Substitutions in a nanobody directed at an aldehyde-activating protein

The target was an aldehyde-activating protein from Alphaproteobacteria: MSEVTHRGSCNCGQVRFEIEGKLGKFGFCHCTTCRKASGTAFTANASVKRARVRFLTGEEAISRYESSPGVFRCFCSNCGSPIYKEKAEMPDTIRIRLGILDTPVGAKPLAHAFWGEKADWYDLKGDMPAYEDWAPVLKDEVEE

The starting nanobody binder, numbered sequentially along the chain like the target, was: EVQLVESGGGLVQAGGSLRLSCVASGIDISNDWMAWYRQPPGNERDWVATIYRSTLAYADSVKGRFTVSRDNAKNTLYLQMNSLEPEDTATYYCWDANHNIWGQGTLVTVSS

A model of the two together, with the target as the first chain:
Amino acid sequence: MSEVTHRGSCNCGQVRFEIEGKLGKFGFCHCTTCRKASGTAFTANASVKRARVRFLTGEEAISRYESSPGVFRCFCSNCGSPIYKEKAEMPDTIRIRLGILDTPVGAKPLAHAFWGEKADWYDLKGDMPAYEDWAPVLKDEVEE
Amino acid sequence: EVQLVESGGGLVQAGGSLRLSCVASGIDISNDWMAWYRQPPGNERDWVATIYRSTLAYADSVKGRFTVSRDNAKNTLYLQMNSLEPEDTATYYCWDANHNIWGQGTLVTVSS
């Protein structure tokens, strides 16, 4: 009960990692950059302390694309799987792509961010709060 | 043994300057995410600056006054602190994110 370990991997299996402890709060980001980075209608990412992430294999295979000043989108160089996003202004935190986790997330999304940029072809149902900018409930805090 | 060792702290008058050094041994920091943090007395550790290759970032409170840099030949990270204010008083730590290693810190005291 006191410990949780998440595992994740890229599609080709070269990048494998563990995350110690619970994942942070998450939601859906609909901004244009997130849609292009995922190739779908939105991204879902969990904020975690970098110190909690241990790469078992393949850290050297991760490539980085600077999508805006100081913001890097990190992906497997072999298969293209997105792994995480990192910011120079928050060096102790990374945002793990939920879609590459091999273990259950164990939480539900809290909000939509950048709702005004959402894709026109996918209709998400539900009553989650939707924000035009960053959602306040999704600030980069990590559960201990 | 892998270590980061900070130096260059001390007592300085408001408006003054200091340059902090962080010497790495046992690892090569030239391609690592490196950062400076500071812990004011009785407070939590706050982010100050980051360097990764050519990318630099600064906390709003230090922009324009502090400059982070790295000398790869000396395996050393620097923080140049200009126009110091009493609010800059803190213990300053360097951090290697890739190896998750902290230095033991160097104290900076800014007197008014």

All structures and effects on binding described here were computed rather than measured.

Trial 1. Binder Trp33, in CDR1, which lay against target Phe72, Glu86, Lys87 and Ala88, was changed to Met. In silico, the variant's affinity improved over the starting design, and it became the running best. Met33 touched Glu86 and Pro91, while binder Thr55 gained a hydrogen bond to target Glu66 and binder Trp95 reached target Arg50. The slimmer, flexible side chain may have let neighbouring residues settle closer.

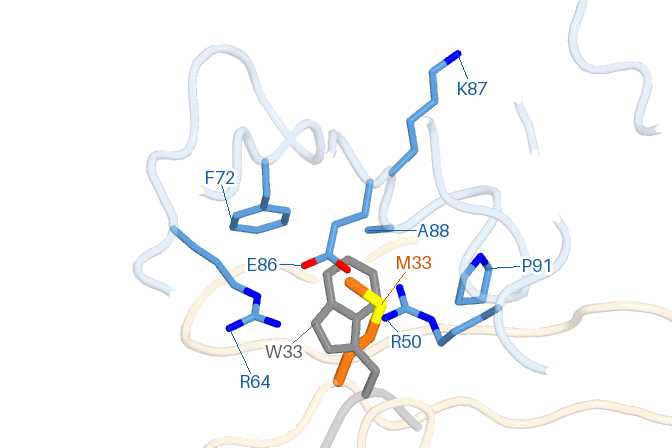
Trp33 to Met, with the old side chain in gray, the new one in orange, and target residues including Phe72, Glu86 and Pro91 in blue. Here and below, any dashes link polar atoms that lie close in one sampled model; the text counts only contacts that most of the models share.

Trial 2. Binder Ala35, in CDR1, only grazed target Pro91 and was changed to Glu. The modelled interface was much less stable, and Ala35 was kept. No reliable binding arrangement emerged. The space beside the proline ring probably could not accommodate a longer, polar side chain.

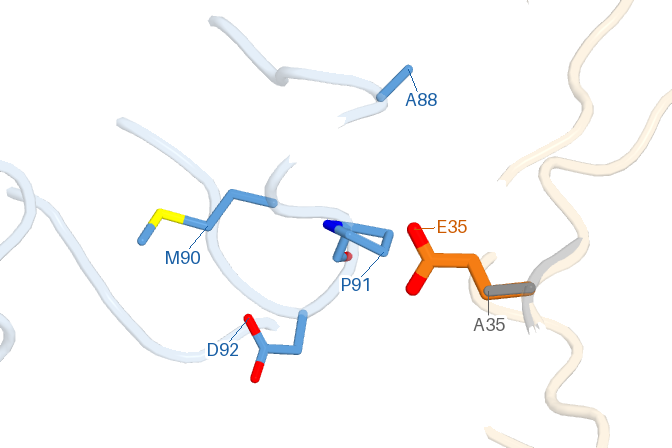
Ala35 to Glu, overlaid on the earlier design's pose, near target Ala88, Met90, Pro91 and Asp92.

Trial 3. Two CDR3 substitutions were combined, Trp95 to Asn and Asn98 to Asp. Trp95 had rested on target Arg50, Pro91 and Asp92, whereas Asn98 had only brushed Glu59 and Arg64. The complex was predicted to be tighter than with the running best, and both substitutions were carried forward. Asn95 made no consistent contact, but Asp98 formed salt bridges with target Arg50 and Arg64, despite lying near the negative Glu86. Binder Met33 gained contact with Arg64, and binder Tyr52 lost a hydrogen bond to it. Charge pairing was a plausible source of the gain, although neither substitution was tested alone.

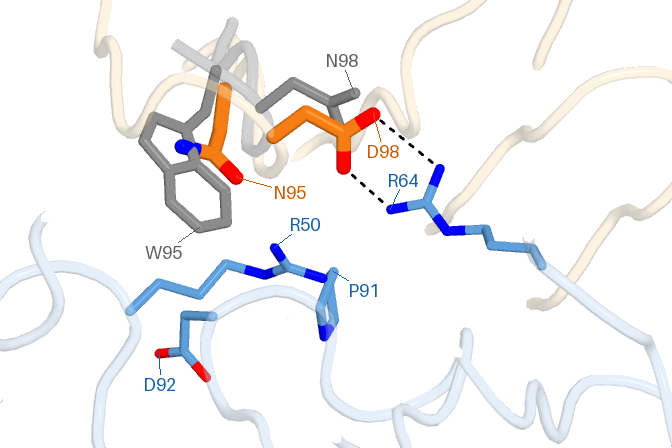
Trp95 to Asn and Asn98 to Asp, with target Arg50, Arg64, Pro91 and Asp92.

Trial 4. Binder Thr50 to Ile, in CDR2, was paired with Asn100 to Thr, in CDR3. Thr50 had touched target Ala88 and hydrogen-bonded to its backbone, and Asn100 had touched Ala51. For predicted binding, the pair was very harmful, and neither was retained. The binder could not be placed with confidence. Ile lacks a hydroxyl to make that bond, which may have mattered, but the two effects could not be separated.

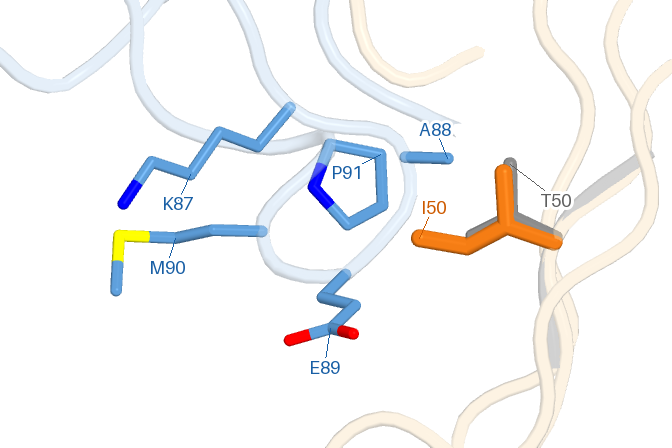
Thr50 to Ile, overlaid on the earlier design's pose, beside target Lys87 through Pro91.

Trial 5. Binder Tyr52, in CDR2, which sat against Arg64 and Phe72 on the target's strands, was changed to Phe. The variant was predicted to be about as able to bind as the running best, which stayed in place. Phe52 kept both contacts, although binder Met33 drew away from Arg64 and binder Thr55 lost its packing with Glu66. The tyrosine hydroxyl appeared dispensable.

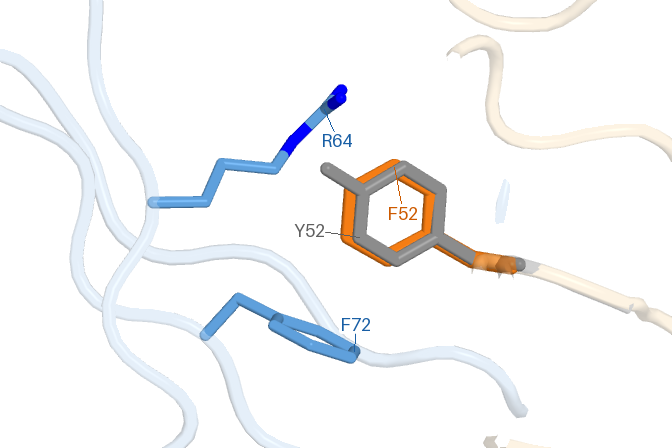
Tyr52 to Phe, with target Arg64 and Phe72.

Trial 6. Binder Asn100, in contact with Ala51 in a target helix, was changed to Ser. The variant was expected to keep the affinity of the running best and was not adopted. Ser100 still touched Ala51, suggesting that either small polar residue sufficed.

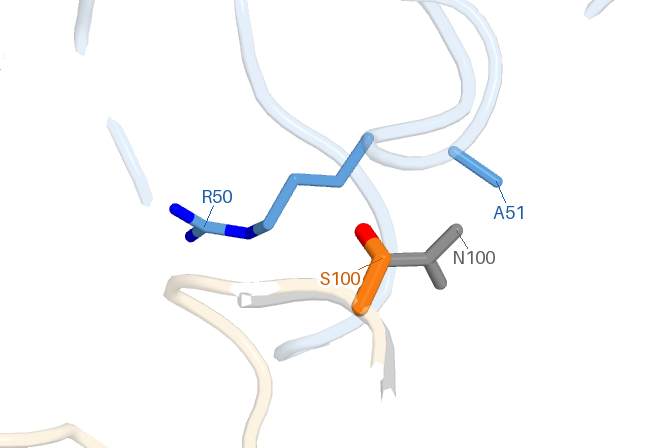
Asn100 to Ser, with target Arg50 and Ala51.

Trial 7. Binder Tyr52, still against target Arg64 and Phe72, was changed to His. In silico, affinity declined relative to the running best, so Tyr remained. His52 preserved both contacts and added a hydrogen bond to target Glu86, while binder Met33 lost touch with Arg64. The extra bond may not have compensated for placing a more polar ring against Phe72.

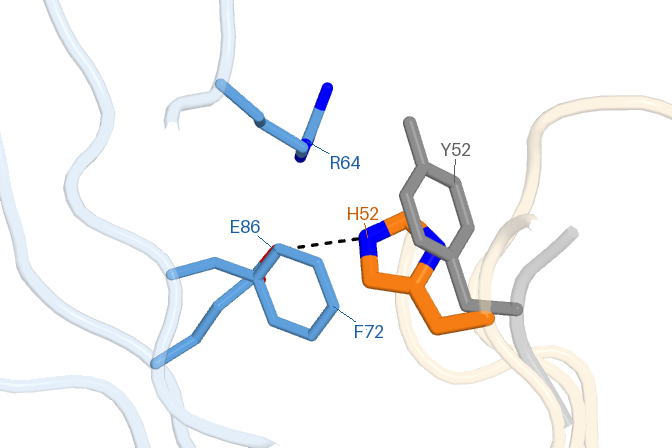
Tyr52 to His, with target Arg64, Phe72 and Glu86.

Trial 8. Binder Ala97, in CDR3, which touched target Arg50 and Pro91, was changed to Asp. The computed interface was far less stable, and the substitution was dropped. No dependable pose was found. Although Arg50 offered an opposite charge, a carboxylate may have been poorly suited to a close contact with the nonpolar proline.

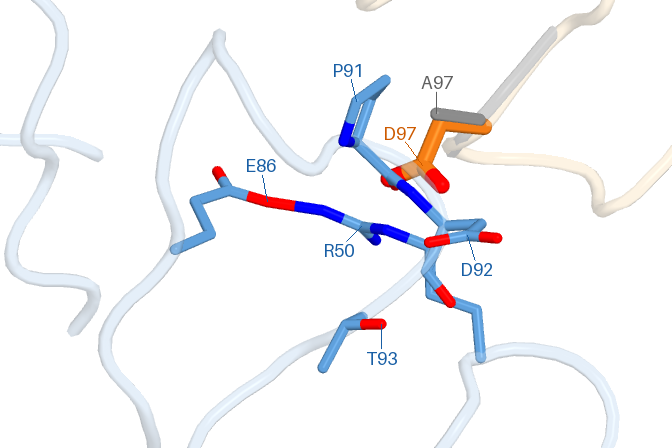
Ala97 to Asp, overlaid on the earlier design's pose, near target Arg50, Pro91 and Asp92.

Trial 9. Binder Tyr52 was changed to Asn, replacing the ring that met target Arg64 and Phe72. The complex was predicted to be much looser than with the running best, which was retained. The model gave no trustworthy placement of the binder. A short, polar amide probably offered too little nonpolar surface to Phe72 and the aliphatic stem of Arg64.

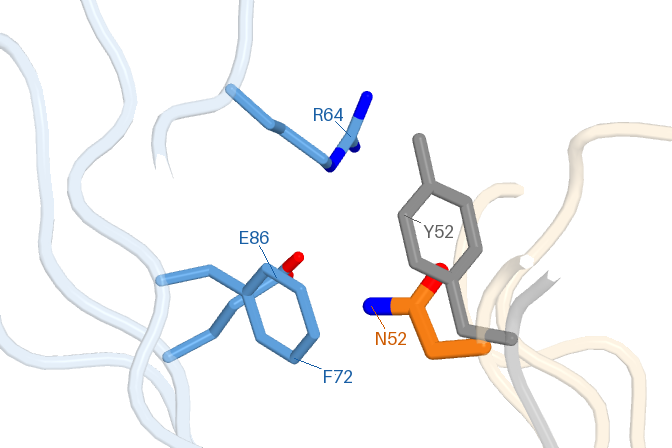
Tyr52 to Asn, with target Arg64, Phe72 and Glu86.

Trial 10. At the same contact with target Arg64 and Phe72, binder Tyr52 was changed to Asp. For predicted binding, this was highly detrimental, and Tyr was kept. Asp52 formed a salt bridge with Arg64 but no longer packed against Phe72, and it lay close to the like-charged Glu86. Binder Asp98 lost its own bridge to Arg64, and binder Arg53 came near that positive residue. The new ion pair thus seemed to displace an existing one while sacrificing nonpolar contact.

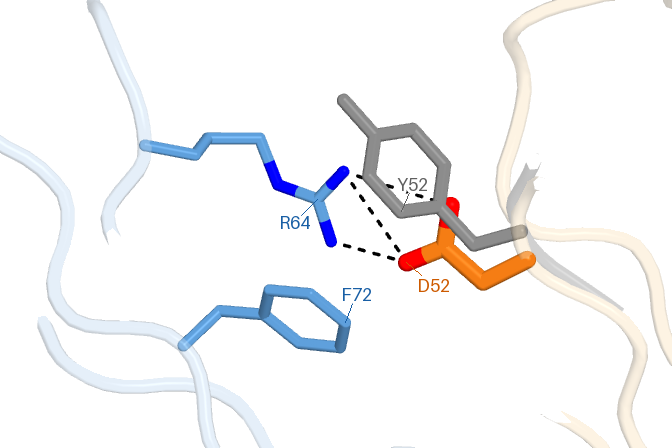
Tyr52 to Asp, with target Arg64 and Phe72.

Trial 11. Binder Thr50, hydrogen-bonded to the backbone of target Ala88, was changed to Phe. The variant was predicted to be far less able to bind and was set aside. It yielded no convincing pose. Like the Ile of trial 4, Phe removed the hydroxyl and added bulk, and either change could have disrupted the fit against this target loop.

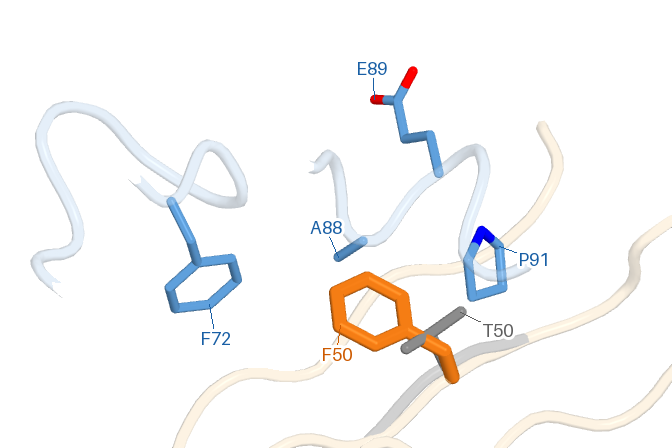
Thr50 to Phe, overlaid on the earlier design's pose, near target Phe72, Ala88, Glu89 and Pro91.

Trial 12. Binder Tyr52, lying on target Arg64 and Phe72, was changed to Ile. The variant was expected to gain affinity and became the running best. Ile52 held both contacts, and two hydrogen bonds to Arg64 appeared, one from the backbone of binder Asn31 and one from binder Arg53 to the target backbone. These came despite Met33 losing contact with Arg64 and Phe72, and Thr55 losing its packing with Glu66. Together, the variants at position 52 suggested a need for nonpolar surface, with compact Ile perhaps allowing a closer approach than an aromatic ring.

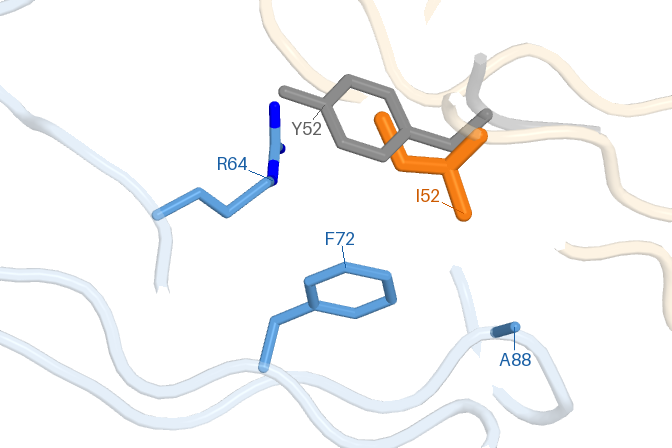
Tyr52 to Ile, with target Arg64, Phe72 and Ala88.

Trial 13. Binder Ala35, now resting against target Pro91, was changed to Gln. In silico, affinity fell far below that of the running best, and Ala stayed. The binding arrangement was again uncertain. Because neutral Gln fared as poorly as Glu had, size or polarity was a likelier cause than charge alone.

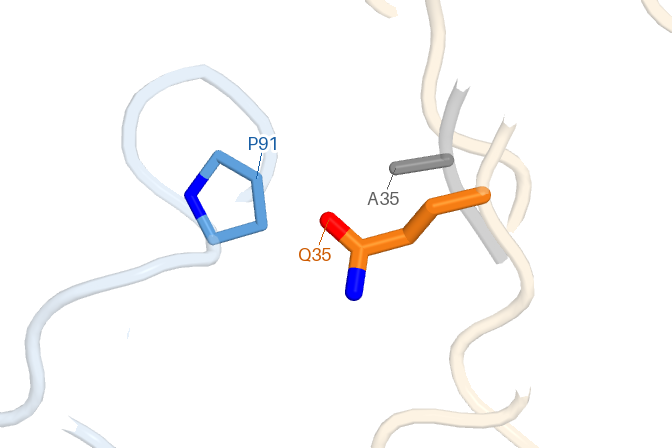
Ala35 to Gln, with target Pro91.

Trial 14. Binder Asp98, which formed a salt bridge with target Arg64 and lay near Glu86, was changed to Leu. The modelled interface was much less stable, so Asp was retained. Leu98 only skimmed target Arg50, Glu59, Arg64 and Tyr84, and both the Asn31 hydrogen bond and the Ile52 contact with Arg64 disappeared. The carboxylate may therefore have held Arg64 in position for other binder residues.

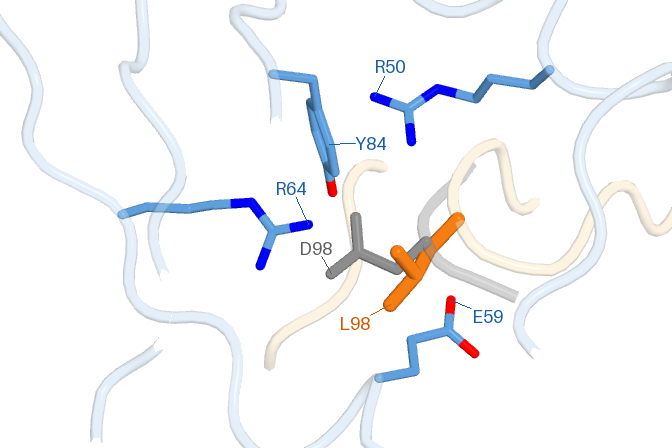
Asp98 to Leu, with target Arg50, Glu59, Arg64 and Tyr84.

Trial 15. Binder Ala57, in CDR2, which touched target Ala88, was changed to Val. The predicted complex was about as tight as with the running best, and Val was not carried forward. Val57 reached Glu89 as well as Ala88, and binder Met33 regained contact with Phe72. There was apparently room for a larger residue, but the added contacts brought no clear benefit.

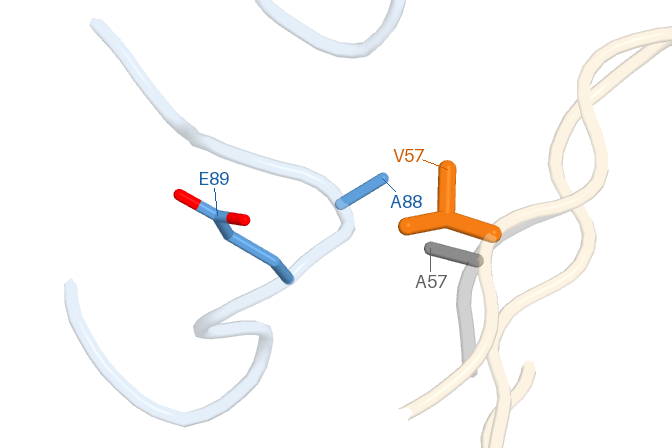
Ala57 to Val, with target Ala88 and Glu89.

Trial 16. Binder Ala97, which touched target Arg50 and Pro91 and bonded to Arg50 through its backbone, was changed to Trp. For predicted binding, this was severely damaging, and Ala was kept. No credible pose remained. Taken with the Asp variant, this suggested a close fit with little room beyond a methyl group.

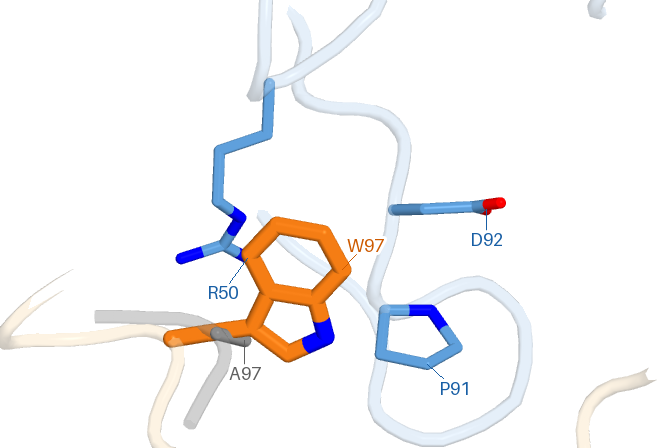
Ala97 to Trp, overlaid on the earlier design's pose, near target Arg50, Pro91 and Asp92.

The best design overall was that of trial 12, combining Trp33 to Met, Tyr52 to Ile, Trp95 to Asn and Asn98 to Asp. Its interface was modelled with confidence, and its predicted binding was far better than at the start. Its sequence was: EVQLVESGGGLVQAGGSLRLSCVASGIDISNDMMAWYRQPPGNERDWVATIIRSTLAYADSVKGRFTVSRDNAKNTLYLQMNSLEPEDTATYYCNDADHNIWGQGTLVTVSS

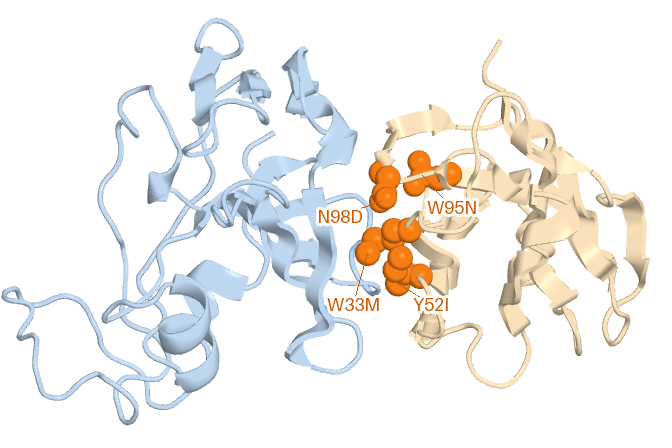
The final complex, with the target in pale blue, the binder in pale orange and the side chains that differ from the start as orange spheres.

The predictions favored a binder that engaged two parts of the target. On the strands, Arg64 and Phe72 were best met by a nonpolar residue at binder position 52, with Ile ahead of Tyr and Phe. Arg64 also took a salt bridge from Asp98 and hydrogen bonds from Asn31 and Arg53, while Thr55 bonded to Glu66. At the target loop, the predictions favored Thr50 for its bond to the Ala88 backbone, and Met over Trp at position 33. Small alanines at 35 and 97 were preferred against Pro91, which framework Tyr37 and Trp47 also contacted. Positions 57 and 100 tolerated the conservative changes tested alone. The predictions argued against polar or charged residues at 52, a bulky nonpolar residue at 50, larger side chains at 35 or 97, and exchanging the acid at 98 for a hydrophobic group.